# Designing a minibinder against a VapC family toxin

The target is a type II toxin-antitoxin system VapC family toxin from Methanosarcinales.

Target sequence: MILLDNTALSAFAHIDRLDIPSKLFGETFISESVYYEGILKAKKSERVDRIINCIKEGLIKITAHITL

Starting binder: QPERYIVIRAEGVREVDGRRALVFGVTYYSPRGRAYIGLAVDERTKKAAPIELRSYPGVPEELRSLAISASSLSEVDEVAEQARELMRRLAARQ

Structure prediction before any mutation:
């Protein structure tokens, strides 16, 4: 299991390389907290759109099992 | 919680080997211990490569001490070898 904290999620989205963690290490996750605070509550932007698209494509998944 | 997992955090933008790169800290957690390895993503080419973080500014002291330990455990430590193998696979896809 690979977890991105909010800082890593933001940085990979910024350079448009959200594919790196999943392609190199396998299933990649963010916590529900990172999803709610960093995506659902965030102002719309190209960065946020890239993250949403990666979740829709299954490159990044949301987990409740980790509190990070 | 899983017994084995990786957490990736952004460590900032730095000059690595004369090139600007986004630097990520990659921490491998397991019941037997932890390993900490750097991942640099070149700002221009977007390609990822492993880096050493022992002397990297901005690494928390707790994690810097672990990274030094991992780098000094080039002899046998299954946790450190697993983390280095993950980083090796990353480098090979460049």
């Amino acid at each position: 299991m690979i977890l991105l904290d909010n800082t890593a999620l933001s940085a990979f989205a910024h350079i448009d390389r959200l594919d790196i963690p999943s392609k190199l290490f396998g299933e990649t996750f963010i916590s529900e907290s990172v999803y709610y605070e960093g995506i659902l509550k965030a102002k719309k932007s190209e960065r946020v759109d890239r993250i949403i698209n990666c979740i829709k494509e299954g490159l990044i998944k949301i987990t409740a099992h980790i509190t990070l | 919680q899983p017994e084995r997992y990786i957490v990736i955090r952004a460590e900032g933008v730095r000059e690595v080997d004369g090139r600007r790169a986004l630097v990520f800290g990659v921490t491998y957690y397991s019941p037997r211990g932890r390993a900490y390895i750097g991942l640099a993503v070149d700002e221009r080419t977007k390609k990822a490569a492993p880096i050493e973080l022992r002397s990297y500014p901005g690494v928390p002291e707790e994690l810097r001490s672990l990274a030094i330990s991992a780098s000094s455990l080039s002899e046998v430590d299954e946790v450190a070898e697993q983390a280095r193998e993950l980083m090796r696979r990353l480098a090979a896809r460049q």

All structures and binding effects here are computed estimates that only experiments could confirm.

## The first strand and the sheet beside it

What does R9V+A10S+L39N do to the starting binder? Predicted affinity falls sharply, and the model finds no reliable bound arrangement. In the binder's first strand, R9 forms a salt bridge with target D5, and A10 rests on target T7 with a backbone hydrogen bond. Valine cannot keep that bridge, though the other mutations may share the blame. The start remains the incumbent, the design each variant is built from and compared with until one beats it.

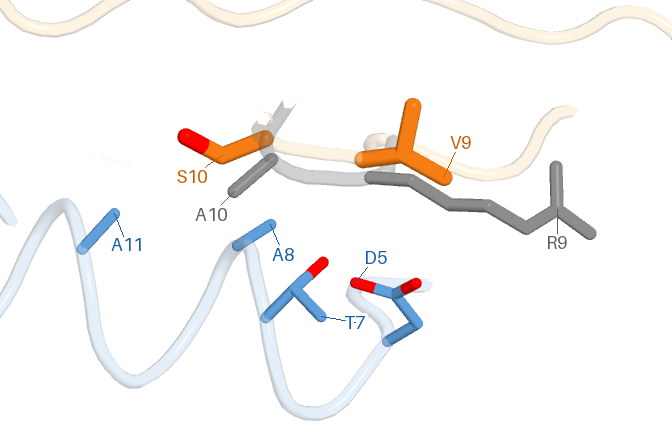
R9V and A10S near target D5, T7, A8 and A11, with old side chains gray, new ones orange and target residues blue. These views use one predicted model apiece and draw its polar contacts as dashes; the discussion ignores those that don't recur across predictions.

How does P2D+I8L+R93M compare? It is much less likely to bind, by the model. Leucine at binder position 8 keeps the backbone hydrogen bonds to target L3 and D5, but trades target I2 and A8 for F12, P21 and F25. Isoleucine's shape may fit better here. P2D also gives up target M1 and I66, while position 93 stays clear of the target.

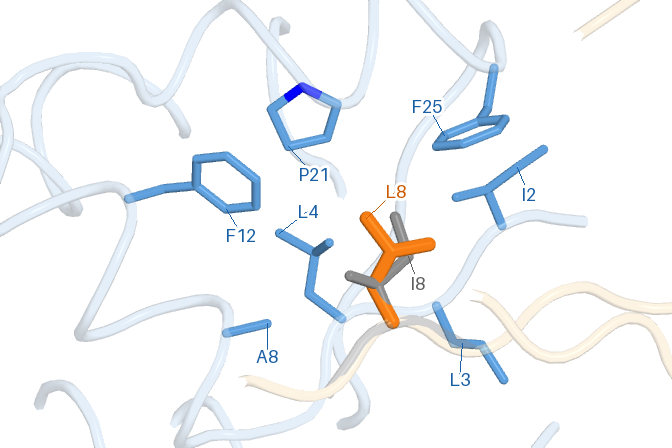
I8L among target I2, L4, A8, F12, P21 and F25.

What comes of F24V+K46P+L90F? The variant is inferior by the score. Binder F24, in the second strand, covers target A8, A11 and F12, whereas the smaller valine reaches only F12. Proline at 46 still touches target R17 but loses the backbone hydrogen bond to it. Position 90 makes no lasting contact. The whole binder also shifts, which blurs the cause.

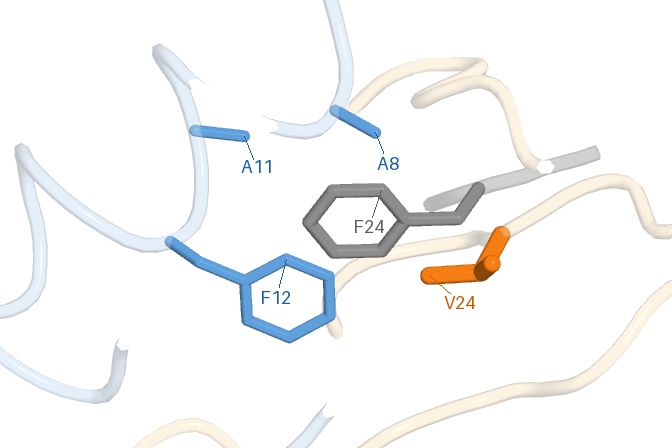
F24V beside target A8, A11 and F12.

Does I6L+F24M+K46R change the picture? Predicted affinity drops steeply, with no dependable placement on the target. These conservative-looking swaps alter three contact points at once: binder I6 against target I2 and F25, F24 on the target's helix, and K46 at target R17. Their effects cannot be separated.

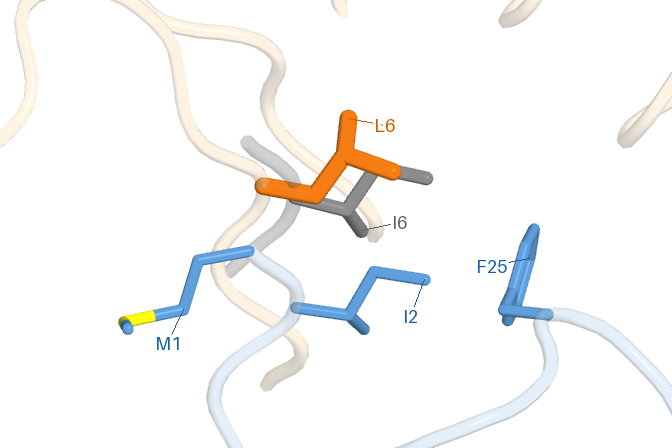
I6L near target M1, I2 and F25.

## Around the target's A8–R17 stretch

What happens with L22M+K46E+K47Q? By the model, binding becomes far less likely. Binder E46 gains a salt bridge to target R17 but loses the backbone hydrogen bond, and Q47 drops a marginal contact with the same residue. Methionine at 22 keeps target A11 but lets go of I15, and binder V41 leaves target I20. The new charge pair apparently cannot offset these losses.

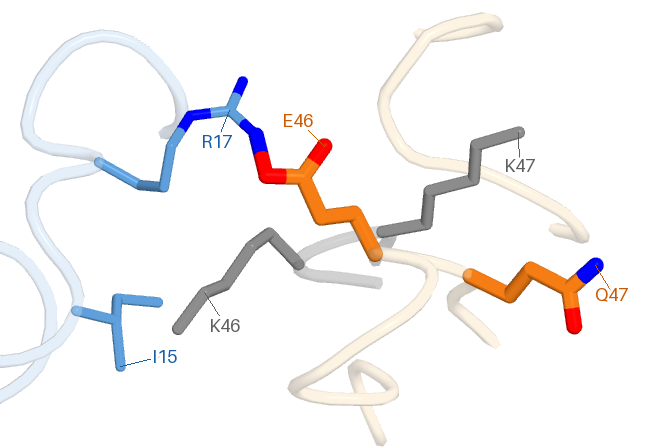
K46E and K47Q near target I15 and R17.

How does F24Y+R89F fare? Predicted affinity falls. Binder Y24 holds target A11 and F12 but no longer A8, and V41 again loses target I20. Position 89, in the binder's helix, has no steady partner on the target. The added hydroxyl may sit poorly on this nonpolar patch.

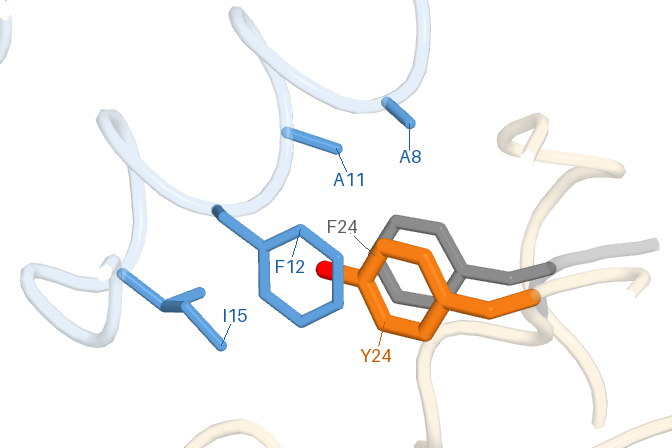
F24Y beside target A8, A11, F12 and I15.

## The strand pairing at the target's N-terminus

What is the effect of I6L+L90F+R93L? By the score, it is inferior. Binder L6 keeps isoleucine's backbone hydrogen bonds to target M1 and L3 and its packing against I2 and F25. Positions 90 and 93 remain off the interface, so the contacts do not explain the decline.

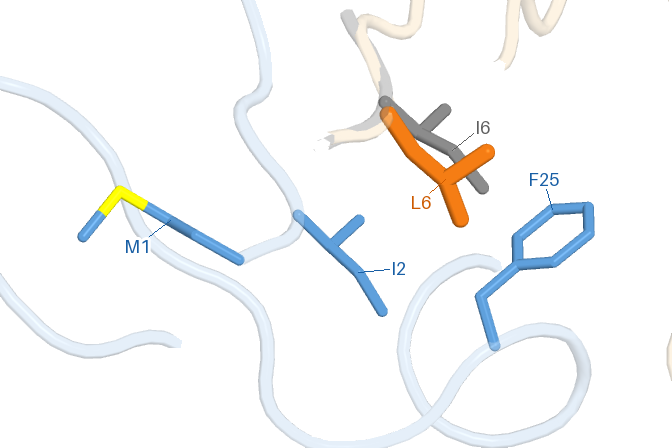
I6L against target M1, I2 and F25.

And I6T+E15D+M87L? Predicted affinity is essentially unchanged, so the incumbent stays. Binder T6 preserves the backbone pairing and the contact with target I2 but loses F25. L87 loses a faint touch on F25 too, and position 15 is away from the target. Threonine, like isoleucine and unlike leucine, branches at the beta carbon, a strand-friendly shape that may matter more here than hydrophobic reach.

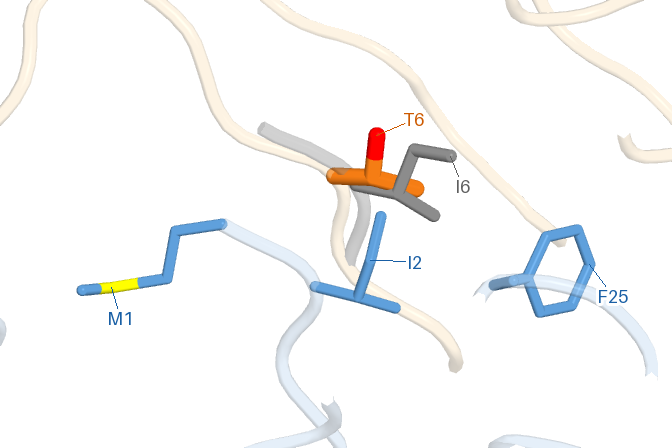
I6T near target M1, I2 and F25.

## The sheet facing the target's helices

Where does L22R+P60L leave the design? Predicted affinity rises, and both mutations pass into a new incumbent. In the second strand, binder R22 keeps target I15 but releases A11, while position 60 lies outside the interface. Binder I8 adds target F12 and P21, and F24 adds I15, although V7 loses L3. The gain may come from this resettling, but neither mutation is tested alone.

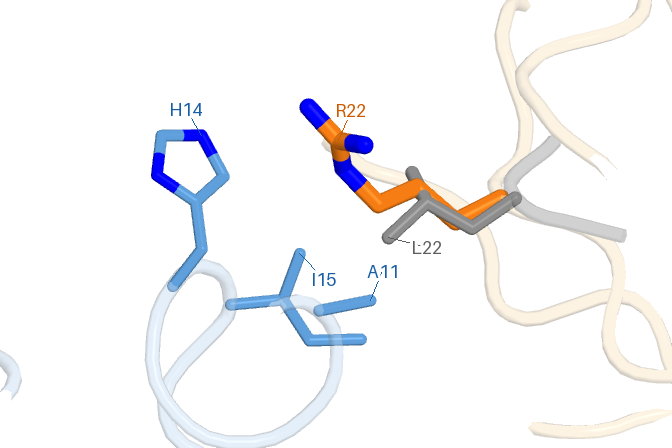
L22R near target A11, H14 and I15.

What does A10V+L73Y do to this incumbent? The variant is far inferior by the score. Binder V10 touches target A8 as well as T7, but the backbone hydrogen bond to T7 disappears, as does the one between binder I8 and target D5. The extra bulk may pry open the end of the strand pairing. In a binder loop, Y73 also loses leucine's contact with target K23.

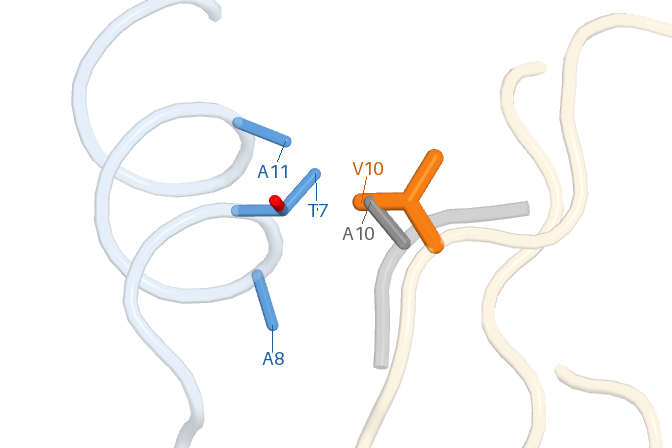
A10V beside target T7, A8 and A11.

Do G38A+I51G, in the third and fourth strands, make a difference? The model rates the variant less likely to bind. Neither position holds the target before or after, yet binder I8 loses target F12 and P21. The effect is presumably indirect, perhaps because glycine at 51 loosens the sheet.

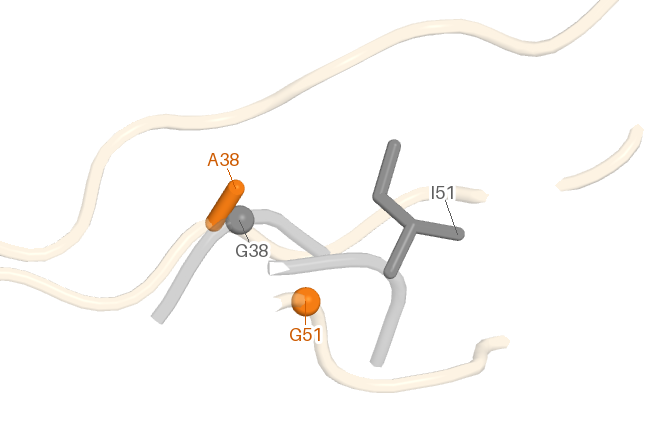
G38A and I51G, with no target residue close enough to draw.

What about G25A+I37L+P50L? This variant is superior by the score and becomes the incumbent, carrying all three mutations forward. Binder A25 makes no steady target contact, and L37 and L50 only graze target F25. Elsewhere, binder L39 gains target F12, E43 gains I15, and K46 hydrogen-bonds to the I15 backbone, while I8 and F24 shed their recently added contacts. Replacing glycine and proline within strands may steady the sheet, though no single mutation can be credited.

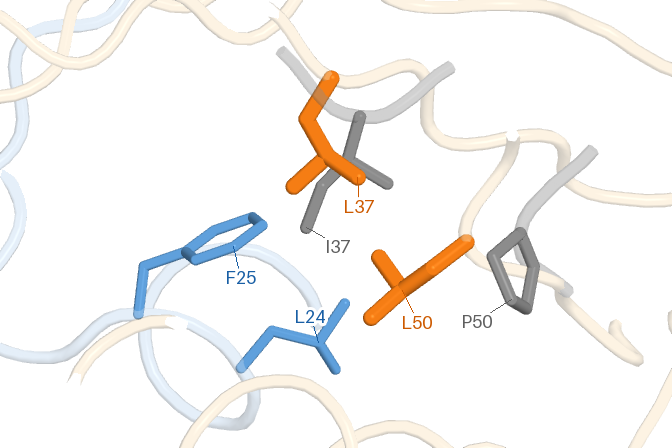
I37L and P50L near target L24 and F25.

How does the new incumbent respond to I8L+V26F+E43D? Its predicted affinity falls a long way. Binder L8 again loses target I2 and A8. F26 still meets target F25 and D43 still meets I15, but binder L39 leaves target F12, and V41 and K46 both lose their hold on I15. A second large setback involving I8L suggests that the site favors isoleucine's shape.

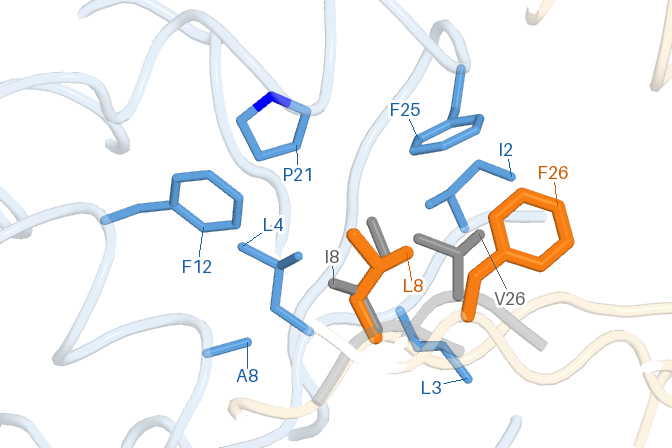
I8L and V26F near target I2, L4, A8, F12 and F25.

What follows from F24W+V41W+V79L? The model finds it about as likely to bind, and the incumbent is kept. Binder W24 retains all of phenylalanine's partners and adds target I15, W41 adds R17 to I15 and I20, and L79 stays on target L24. However, binder E43 and K46 lose target I15, and A80 loses L24. There seems to be room for large rings, with gains and losses roughly cancelling.

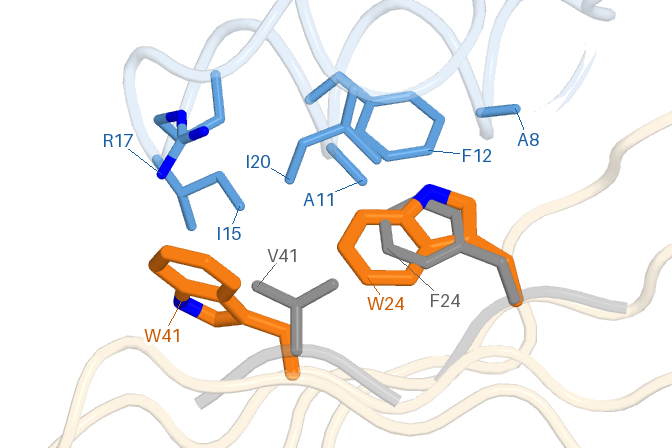
F24W and V41W along target A8, A11, F12, I15, R17 and I20.

## The target's I20–F25 patch and its surroundings

How does A48V+Q82E perform? Predicted affinity goes down. In the fourth strand, binder V48 makes a new contact with target I20, while E82 has no target partner. Binder K46 moves its hydrogen bond from target I15 to R17, and in the helix V79 and A83 lose target L24 and F25, respectively. The added bulk may unseat that helix.

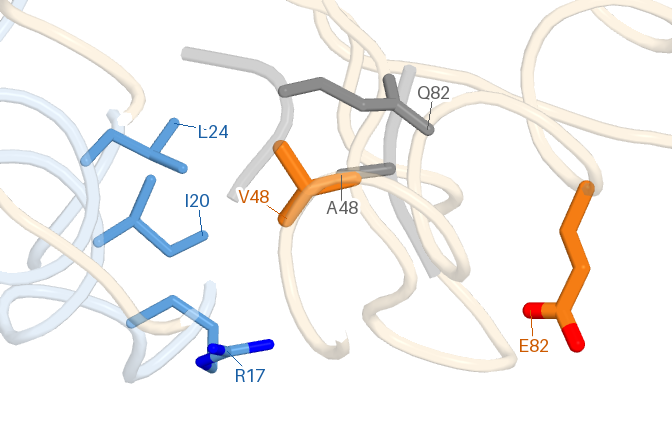
A48V and Q82E, with target R17, I20 and L24.

What is the result of I8V+V41M+K46Q? It comes out inferior by the score. Binder V8 keeps the backbone pairing but no longer reaches target I2, M41 exchanges target I20 for F12, and L39 loses F12. Binder Q46 adds a hydrogen bond to target R17, and D77 and R84 form polar links to target K23. These apparently fail to repay the lost hydrophobic packing.

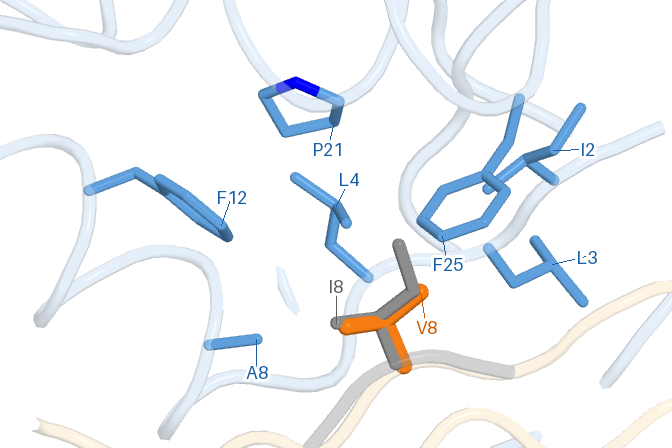
I8V among target I2, L4, A8 and F25.

What does A80V+A83M do in the binder's helix? Binding is less likely, by the model. Both larger residues keep the alanines' partners, target L24 for position 80 and L24 and F25 for 83, and V80 adds target K23. Yet binder L39 loses target F12 and M87 loses F25. Small side chains probably let the helix lie closer.

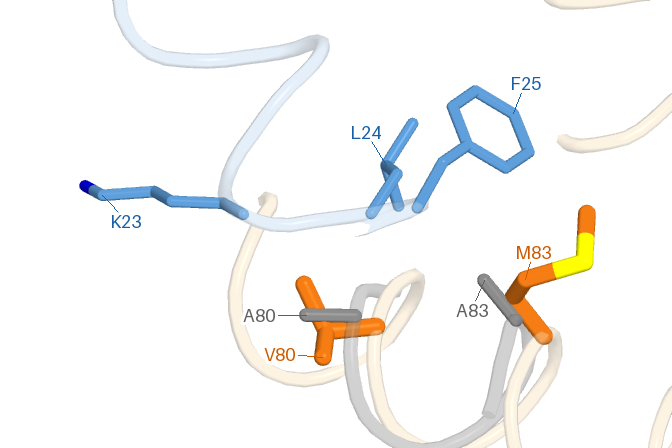
A80V and A83M against target K23, L24 and F25.

How does I8N+V26A turn out? Predicted affinity plunges, and no trustworthy complex emerges. In the incumbent, binder I8 nestles among target I2, L4, A8 and F25, and V26 also presses on F25. A polar amide in that oily pocket and a shorter neighbor plausibly undermine the center of the interface.

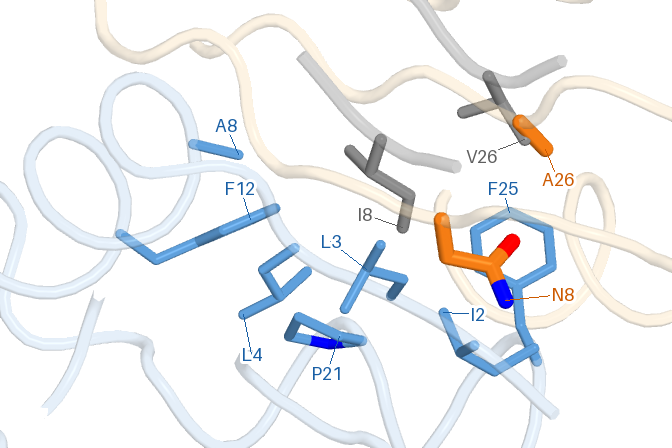
I8N and V26A laid onto the incumbent's pose, near target I2, L4, A8 and F25.

And what of R9V+L37M+L39E? The variant is much less likely to bind, by the model, which cannot place it with confidence. R9V removes the salt bridge to target D5, L39E puts a charge where leucine meets target F12 and L24, and L37M alters a light touch on F25. Both R9V variants also make position 39 polar, so either change could be responsible.

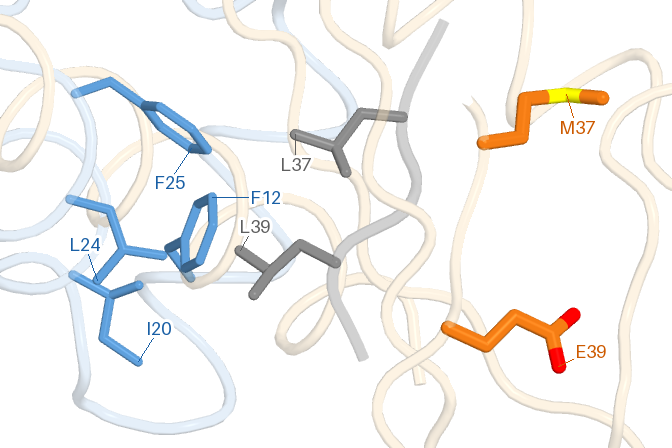
L37M and L39E laid onto the incumbent's pose, near target F12, I20, L24 and F25.

## What the target wants from a binder

The best design is the start plus L22R+G25A+I37L+P50L+P60L. It is far superior to the start by the score, and its interface is predicted with confidence.

Final binder: QPERYIVIRAEGVREVDGRRARVFAVTYYSPRGRAYLGLAVDERTKKAALIELRSYPGVLEELRSLAISASSLSEVDEVAEQARELMRRLAARQ

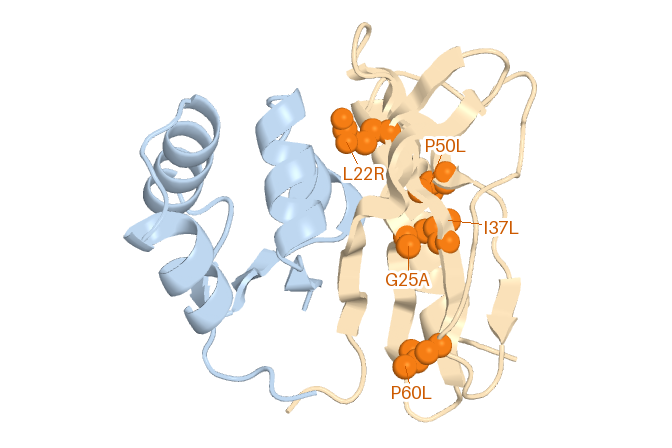
The whole final complex, with the target pale blue, the binder pale orange and side chains that differ from the start as orange spheres.

The predictions favor a binder strand, residues 6 to 10, whose backbone bonds to target M1, L3, D5 and T7. It does best with a beta-branched residue at 6, isoleucine at 8, arginine at 9 opposite target D5, and a small alanine at 10.

Beside it, the model prefers phenylalanine or tryptophan at binder position 24 over target A8, A11 and F12. Nonpolar V26, L39 and V41 cover target F12, I15, I20, L24 and F25, and K46 bonds to the target's I15 backbone. The binder's helix meets target L24 and F25 best with alanines at 80 and 83.

The predictions argue against polar residues at binder positions 8 and 39, extra bulk at 10, 48, 80 and 83, and new polar links bought at the cost of hydrophobic packing. Both improvements come from mutations at the rim or outside the interface that leave its central residues in place. Since every variant combines mutations, these preferences for individual positions remain inferences.